Designing a nanobody against the cyanobacterial Rubisco small subunit

The target is the small subunit of ribulose bisphosphate carboxylase from Cyanophyceae: MSTEAVAQVRQHLRLGHRVGLEYADPRRFKAGSWQSGPTLAATQEAEVLAQIEQFLAQHSGDYVRLLGIDPRAKLRQFEQVIQTPG

The starting nanobody, numbered sequentially along its chain, is: QVQLQESGGGLVQAGGSLRLSCAASGSISSARFMGWYRQAPGKQRELVAAILGGDITDYANSVKGRFTISRDNAANTVYLQMNSLKPEDTAVYYCNVLLKTPSGYYDFYWGQGTQVTVSS

Here is the predicted structure of the unmutated complex.
Amino acid sequence: MSTEAVAQVRQHLRLGHRVGLEYADPRRFKAGSWQSGPTLAATQEAEVLAQIEQFLAQHSGDYVRLLGIDPRAKLRQFEQVIQTPG
Amino acid sequence: QVQLQESGGGLVQAGGSLRLSCAASGSISSARFMGWYRQAPGKQRELVAAILGGDITDYANSVKGRFTISRDNAANTVYLQMNSLKPEDTAVYYCNVLLKTPSGYYDFYWGQGTQVTVSS
Repeated sequence: MSTEAVAQVRQHLRLGHRVGLEYADPRRFKAGSWQSGPTLAATQEAEVLAQIEQFLAQHSGDYVRLLGIDPRAKLRQFEQVIQTPG
Repeated sequence: QVQLQESGGGLVQAGGSLRLSCAASGSISSARFMGWYRQAPGKQRELVAAILGGDITDYANSVKGRFTISRDNAANTVYLQMNSLKPEDTAVYYCNVLLKTPSGYYDFYWGQGTQVTVSS
């Protein structure tokens, strides 16, 4: 996970946002089609980062994007691709 | 399968240094995450230092500039160099690593912990 992705996770957690993940294999990515991954329930920054790394490792053949979700508005505040297929 | 054993904890005066080691029984060269956590009595466990995605280090604000995480893949060991120790650093320190299991999934392996006590 990049330094920028870590900073985004930290920022969203400090704002009280939930962190979520979506993924797409290369065919789905080209079609603009994302599959839902988890919304991380952990409140501690360390646990969230560790869970994201576990997800990235399990999905090494996928594009993965990070979502920041404001629970009050139930709206996506942010989305960023944090992994491309290796 | 992989077992982790922490060592290097102990009693030290404020301002002192300790080096913690986390020895793995198997290879850690492919680890996707390596972390040092601490837990003080009555508090939640917190990440203090991590190596992410191979080479990116990250630190809790409370230890930044004082603690350094590193690894030696040939020795299958993760280290935490702790300098300028403060009484609030008193805790049990745990290491973990994220490795591929024999079934092909990635999972966390945890050590048993080592006590660090910093006297004022």

All structures and binding effects here are computed, and would take experiments to confirm.

We begin with Tyr106Lys, in the binder's CDR3, which is predicted to bind worse. In the starting design, our incumbent, Tyr106 rests against the target's Ala57 while its backbone hydrogen-bonds to the target's Gln54 and Gln58. With lysine, the complex has no dependable placement. A flexible, charged side chain may be a poor cover for alanine's small nonpolar surface.

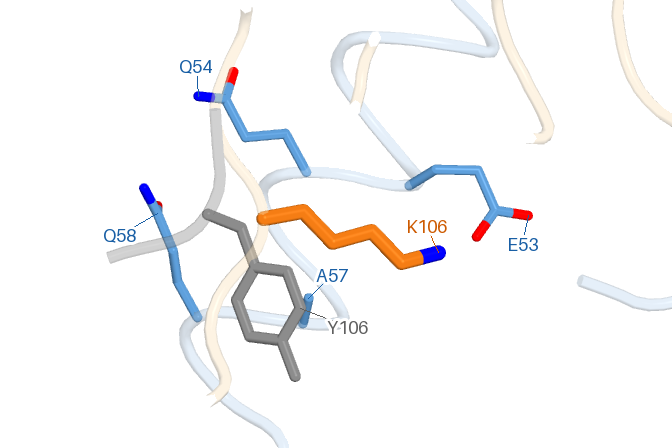
Tyr106Lys, with the old side chain gray, the new one orange, and target residues Glu53, Gln54, Ala57 and Gln58 blue. In every panel, a dashed line is a polar contact in that particular model; some don't hold up in repeat predictions, and the text doesn't count them.

The next variant pairs Gly53Ala in CDR2 with Leu98Val in CDR3, and ranks far worse. The binder's Gly53 normally makes a backbone hydrogen bond to the target's Glu53, and Leu98 lies against the target's Glu53 and Gln54. The variant has no reliable pose, and we cannot tell which replacement is responsible.

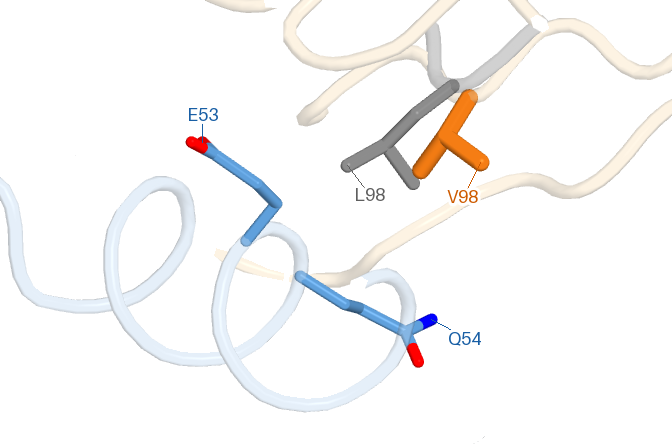
Leu98Val near target Glu53 and Gln54, with the variant laid onto the earlier pose.

Arg32Glu in CDR1, together with Asp107Ser in CDR3, is strongly disfavored by the calculation. Arg32 touches the target's Ala57, while Asp107 only grazes the target's Gln54. No convincing complex emerges. Reversing the charge near the target's Glu53 could cause repulsion, although this pair does not isolate that effect.

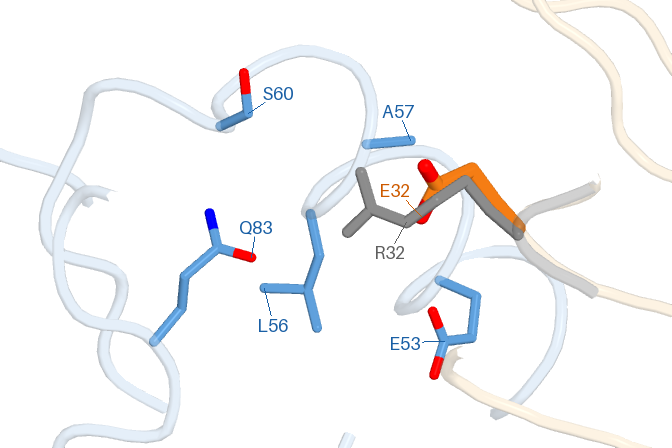
Arg32Glu near target Glu53, Leu56, Ala57, Ser60 and Gln83, overlaid on the earlier pose.

Leu98Lys, on its own, is predicted to diminish binding sharply. Leucine sits against the target's Glu53 and Gln54, so we might imagine lysine finding a salt bridge there. Instead, the docking becomes uncertain. One inference is that this spot lacks the room or the water exposure that a long, charged side chain needs.

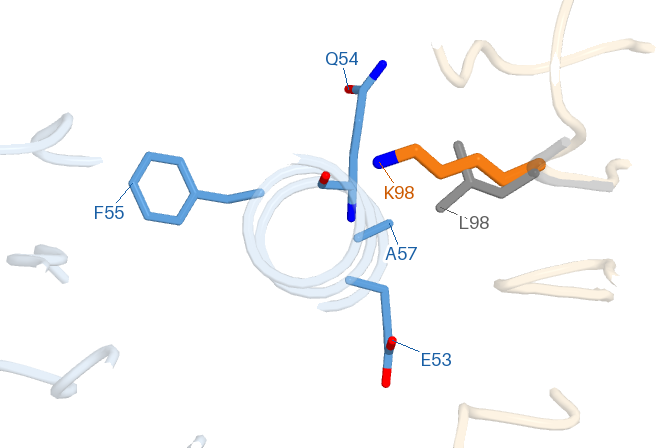
Leu98Lys near target Glu53, Gln54, Phe55 and Ala57, shown on the earlier pose.

Now take Arg32Lys with Leu52Thr in CDR2, a variant that underperforms badly in silico. The incumbent sets Arg32 against the target's Ala57 and Leu52 against its Glu53, whereas the variant finds no clear orientation. Lysine keeps the charge but lacks arginine's broad guanidinium group, and threonine is shorter and more polar than leucine. Either difference could matter.

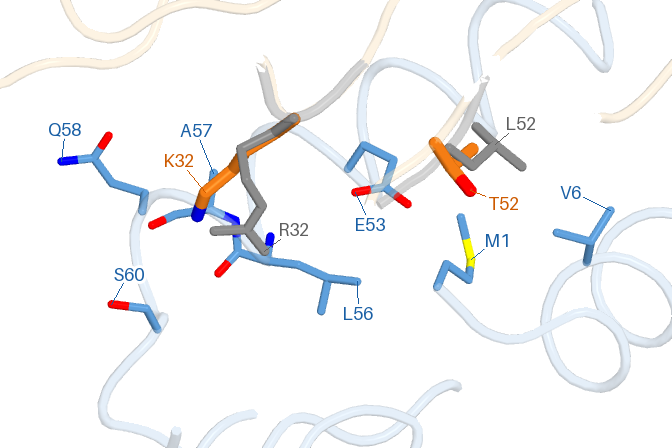
Arg32Lys and Leu52Thr laid onto the earlier pose, with target residues including Val6, Glu53 and Ala57.

Phe108Glu, in CDR3, ranks far worse. The phenylalanine ring covers the target's Ala50 and Gln54, one helical turn apart, and with glutamate the pose is unresolved. Presumably a carboxylate cannot replace that nonpolar cover, and it brings negative charge toward an already acidic helix.

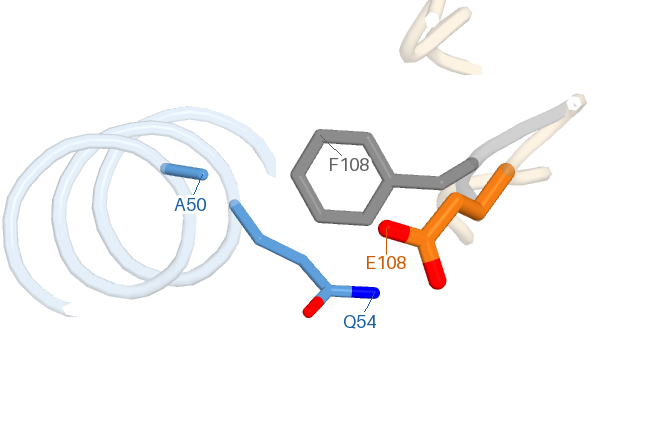
Phe108Glu beside target Ala50 and Gln54, superimposed on the earlier pose.

Leu52Tyr is predicted to bind worse. Leucine fits against the target's Glu53, but tyrosine leaves the binder without a trustworthy placement. The larger, rigid ring may be hard to accommodate where CDR2 meets the helix.

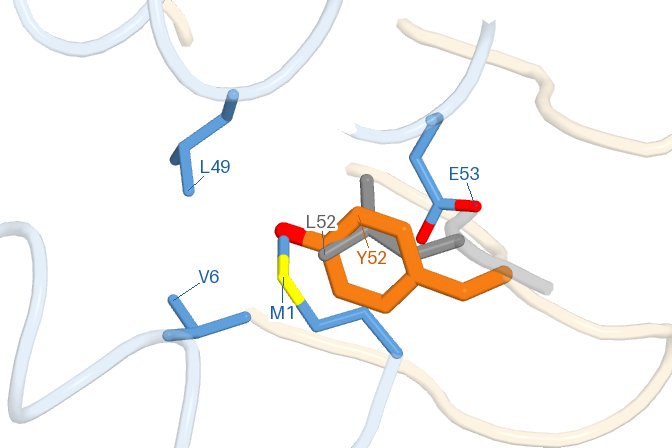
Leu52Tyr with target Met1, Val6, Leu49 and Glu53.

Leu52Gly plus Ile56Thr, both in CDR2, is heavily disfavored by the calculation. Glycine removes the side chain that meets the target's Glu53, while threonine replaces an isoleucine that brushes the target's Met1, Ser2 and Thr3. The resulting pose is uncertain. Loss of nonpolar surface is a plausible cause, but we cannot divide the effect between the replacements.

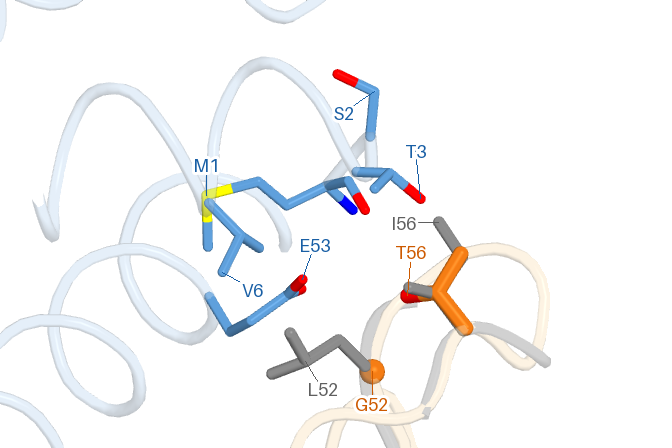
Leu52Gly and Ile56Thr on the earlier pose, near target Met1, Ser2, Thr3, Val6 and Glu53.

Leu52Val with Tyr105His in CDR3 ranks about the same, so the incumbent stays. Valine keeps the contact with the target's Glu53 and also meets its Leu49, while histidine gives up tyrosine's contact with the target's Gln58. Elsewhere, the binder's Arg32 forms a salt bridge to the target's Glu53, and the binder's Asp58 touches the target's Ala46. A smaller aliphatic residue thus seems acceptable at position 52, at least in this pairing.

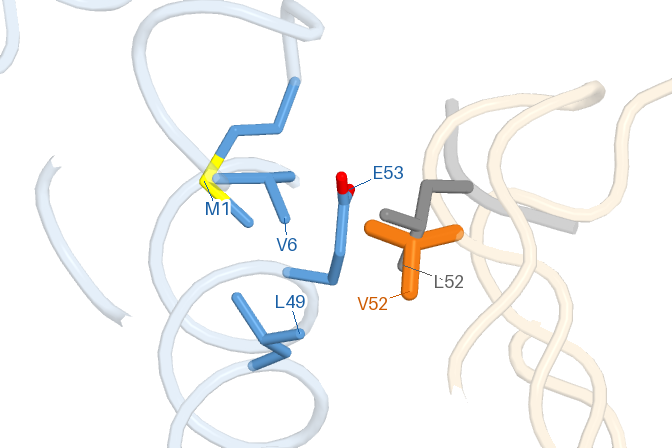
Leu52Val with target Met1, Val6, Leu49 and Glu53.

Gly53Ser and Asp58Thr, together in CDR2, are predicted to boost binding, and this variant becomes the incumbent. Serine retains glycine's backbone hydrogen bond to the target's Glu53 and adds one from its side chain. Both its backbone and its hydroxyl also bond to the backbone of the target's Met1. Threonine, meanwhile, trades aspartate's salt bridge with the target's Arg10 for a hydrogen bond. The richer network around serine is an attractive explanation, but neither replacement is tested alone.

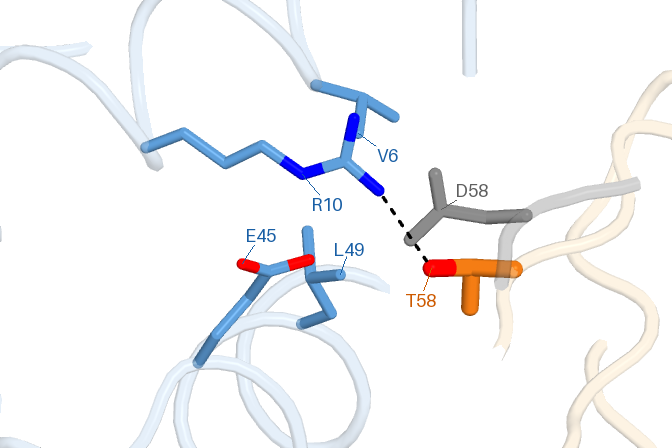
Asp58Thr with target Val6, Arg10, Glu45 and Leu49.

On this background, Tyr106Leu leaves predicted binding essentially unchanged and is not kept. Leucine still covers the target's Ala57, but loses the packing against Gln58 and the backbone hydrogen bonds to Gln54 and Gln58. The binder's Arg32 gains packing and a hydrogen bond at the backbone of the target's Leu56, and the binder's Ile56 meets the target's Met1, which may compensate. Recalling the lysine result, we can infer that nonpolar character matters more at position 106 than the ring itself.

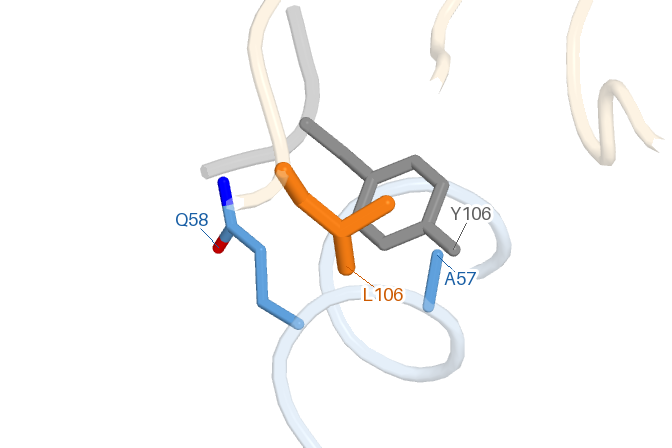
Tyr106Leu beside target Ala57 and Gln58.

Leu52His combined with Leu98Phe is predicted to bind much worse. In the incumbent, Leu52 lies against the target's Leu49 and Glu53, and Leu98 against its Glu53 and Gln54. With rings at both positions, no dependable pose remains. Crowding around the helix is possible, though either ring could be the cause.

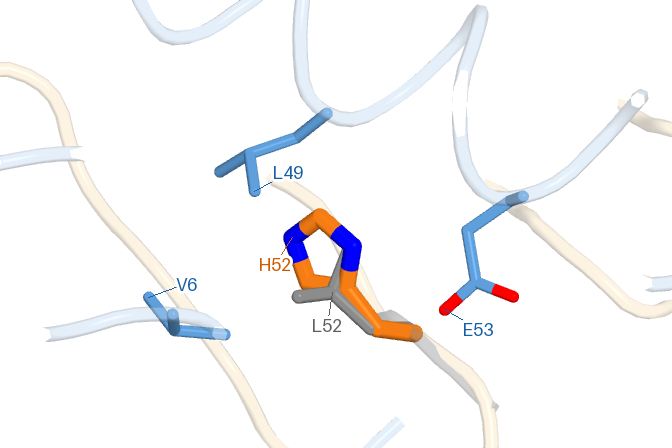
Leu52His near target Val6, Leu49 and Glu53, overlaid on the earlier pose.

Tyr105Ser outperforms the incumbent in silico and takes its place. By this stage the tyrosine only skims the target's Gln58, and serine makes no lasting contact at all. The gains appear elsewhere, with the binder's Arg32 against the target's Leu56 and the binder's Thr58 against the target's Leu49. Removing a bulky, little-used ring may let the binder settle differently, but the local contacts do not explain the improvement.

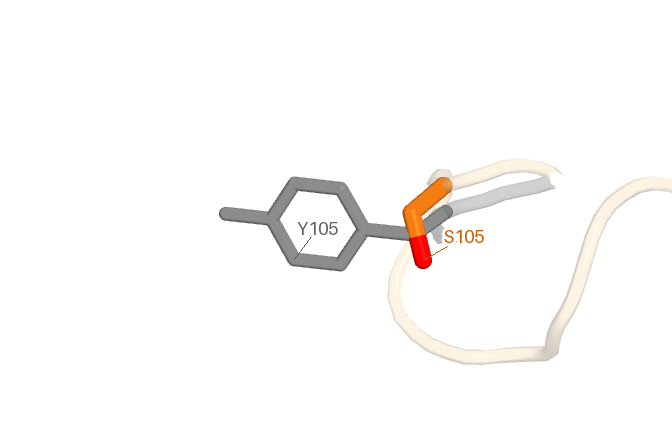
Tyr105Ser, with the old binder laid onto the new pose and no target residue close enough to draw.

Met34Val in CDR1 with Leu98Gly is favored by the calculation, and both replacements are carried forward. Neither methionine nor valine at position 34 steadily touches the target. Leu98 has by now shifted to the target's Ala57, and glycine gives up that contact. In the binder's framework, Tyr37 gains a hydrogen bond to the target's Gln54 and Leu47 reaches the target's Ala50.

CDR2 adjusts as well. The binder's Ile56 moves from the target's Thr3 to Met1, Ser53 loses its backbone-to-backbone bond with Met1, and Thr58 loses a hydrogen bond to the target's Glu45. Clearing space at position 98 may bring the helix toward the framework. However, the earlier valine there, also part of a pair, ranked far worse, so smaller is no general rule, and Met34Val may contribute.

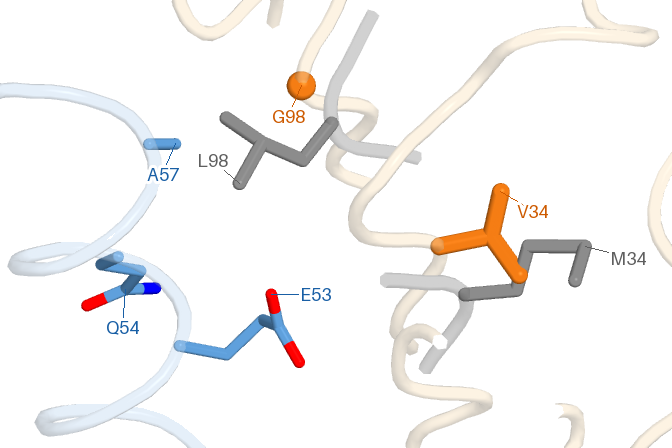
Leu98Gly and Met34Val with target Glu53, Gln54 and Ala57.

Leu52Lys ranks far below the new incumbent. Leucine now nestles among the target's Met1, Leu49 and Glu53, and with lysine the complex cannot be placed reliably. Despite the nearby glutamate, this site appears to call for compact nonpolar packing, in keeping with the tolerance of valine.

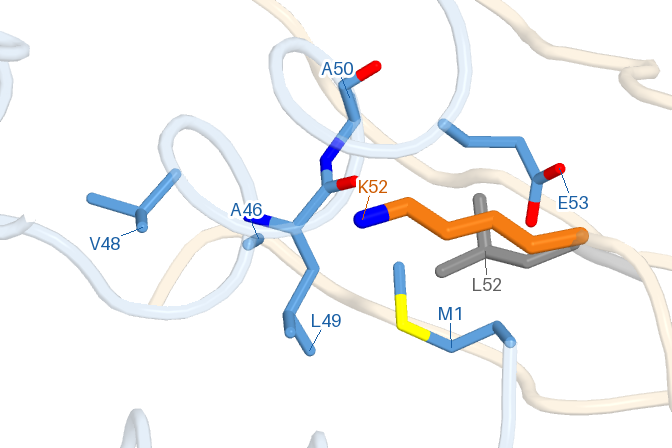
Leu52Lys on the earlier pose, with target residues including Met1, Leu49, Ala50 and Glu53.

Arg32Tyr with Phe108Asp is predicted to diminish binding greatly. In the incumbent, Arg32 forms a salt bridge with the target's Glu53, lies along Leu56 and Ala57, and hydrogen-bonds to Gln83, while Phe108 covers the target's Gln54 and Ala57. The variant adopts a different pose. Tyr32 hydrogen-bonds to the target's Glu45 and rests on Glu45 and Ala46, while Asp108 forms salt bridges with the target's Arg10 and Arg14. These new contacts apparently fail to make up for those abandoned.

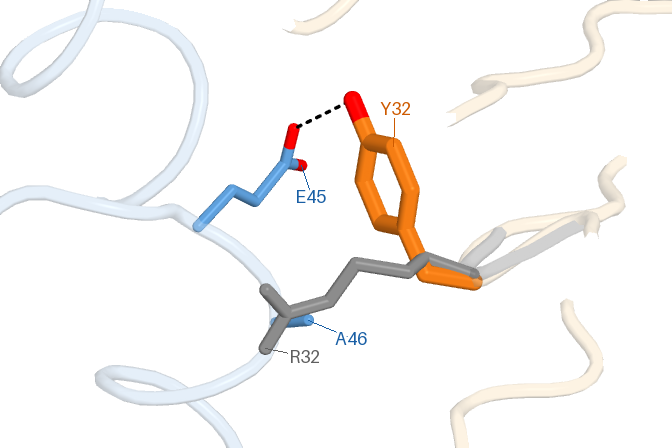
Arg32Tyr with target Glu45 and Ala46, the old binder laid onto the new pose.

The best design overall carries Met34Val, Gly53Ser, Asp58Thr, Leu98Gly and Tyr105Ser. It ranks far better than the start, and its interface is predicted with confidence.

Its sequence is: QVQLQESGGGLVQAGGSLRLSCAASGSISSARFVGWYRQAPGKQRELVAAILSGDITTYANSVKGRFTISRDNAANTVYLQMNSLKPEDTAVYYCNVGLKTPSGSYDFYWGQGTQVTVSS

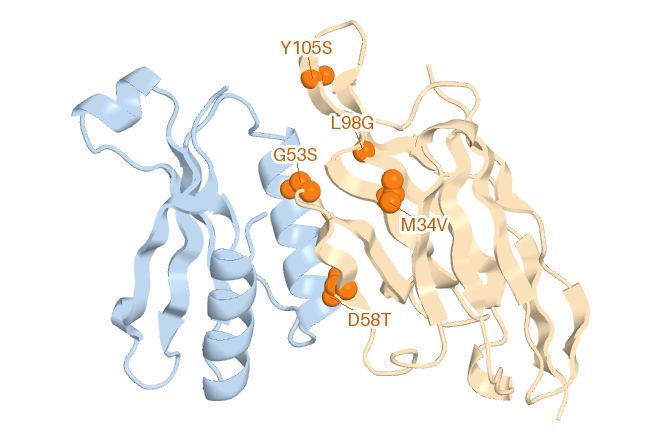
The whole final complex, with the target pale blue, the binder pale orange, and side chains that differ from the start as orange spheres.

So what does this target want? The predictions favor a binder that covers the helix from the target's Ala46 to Ala57 and reaches its amino terminus. The target's Glu53 is central. The binder's Arg32 supplies a positive partner, the small polar Ser53 supplies hydrogen bonds, and Phe33 and Leu52 pack against it. Position 52 appears to need a compact aliphatic side chain, while Tyr106 and Phe108 provide nonpolar cover around the target's Ala57.

Around that core, the binder's Ile56 meets the target's Met1, Ser2 and Val6, and Thr58 meets its Ala46. The framework contributes too, with Tyr37 at the target's Gln54, Leu47 along Ala46, Glu47 and Ala50, and Asn61 at Gln44. Serine is favored at binder position 105, as is glycine at 98 when paired with Val34.

The calculations argue against lysine at binder positions 52, 98 and 106, a bulky ring at 52, and an acid at 108. Every variant that replaces Arg32 also ranks far worse, though always alongside another replacement. Above all, the predictions favor preserving the nonpolar fit against the helix over adding charges simply because an opposite charge lies nearby.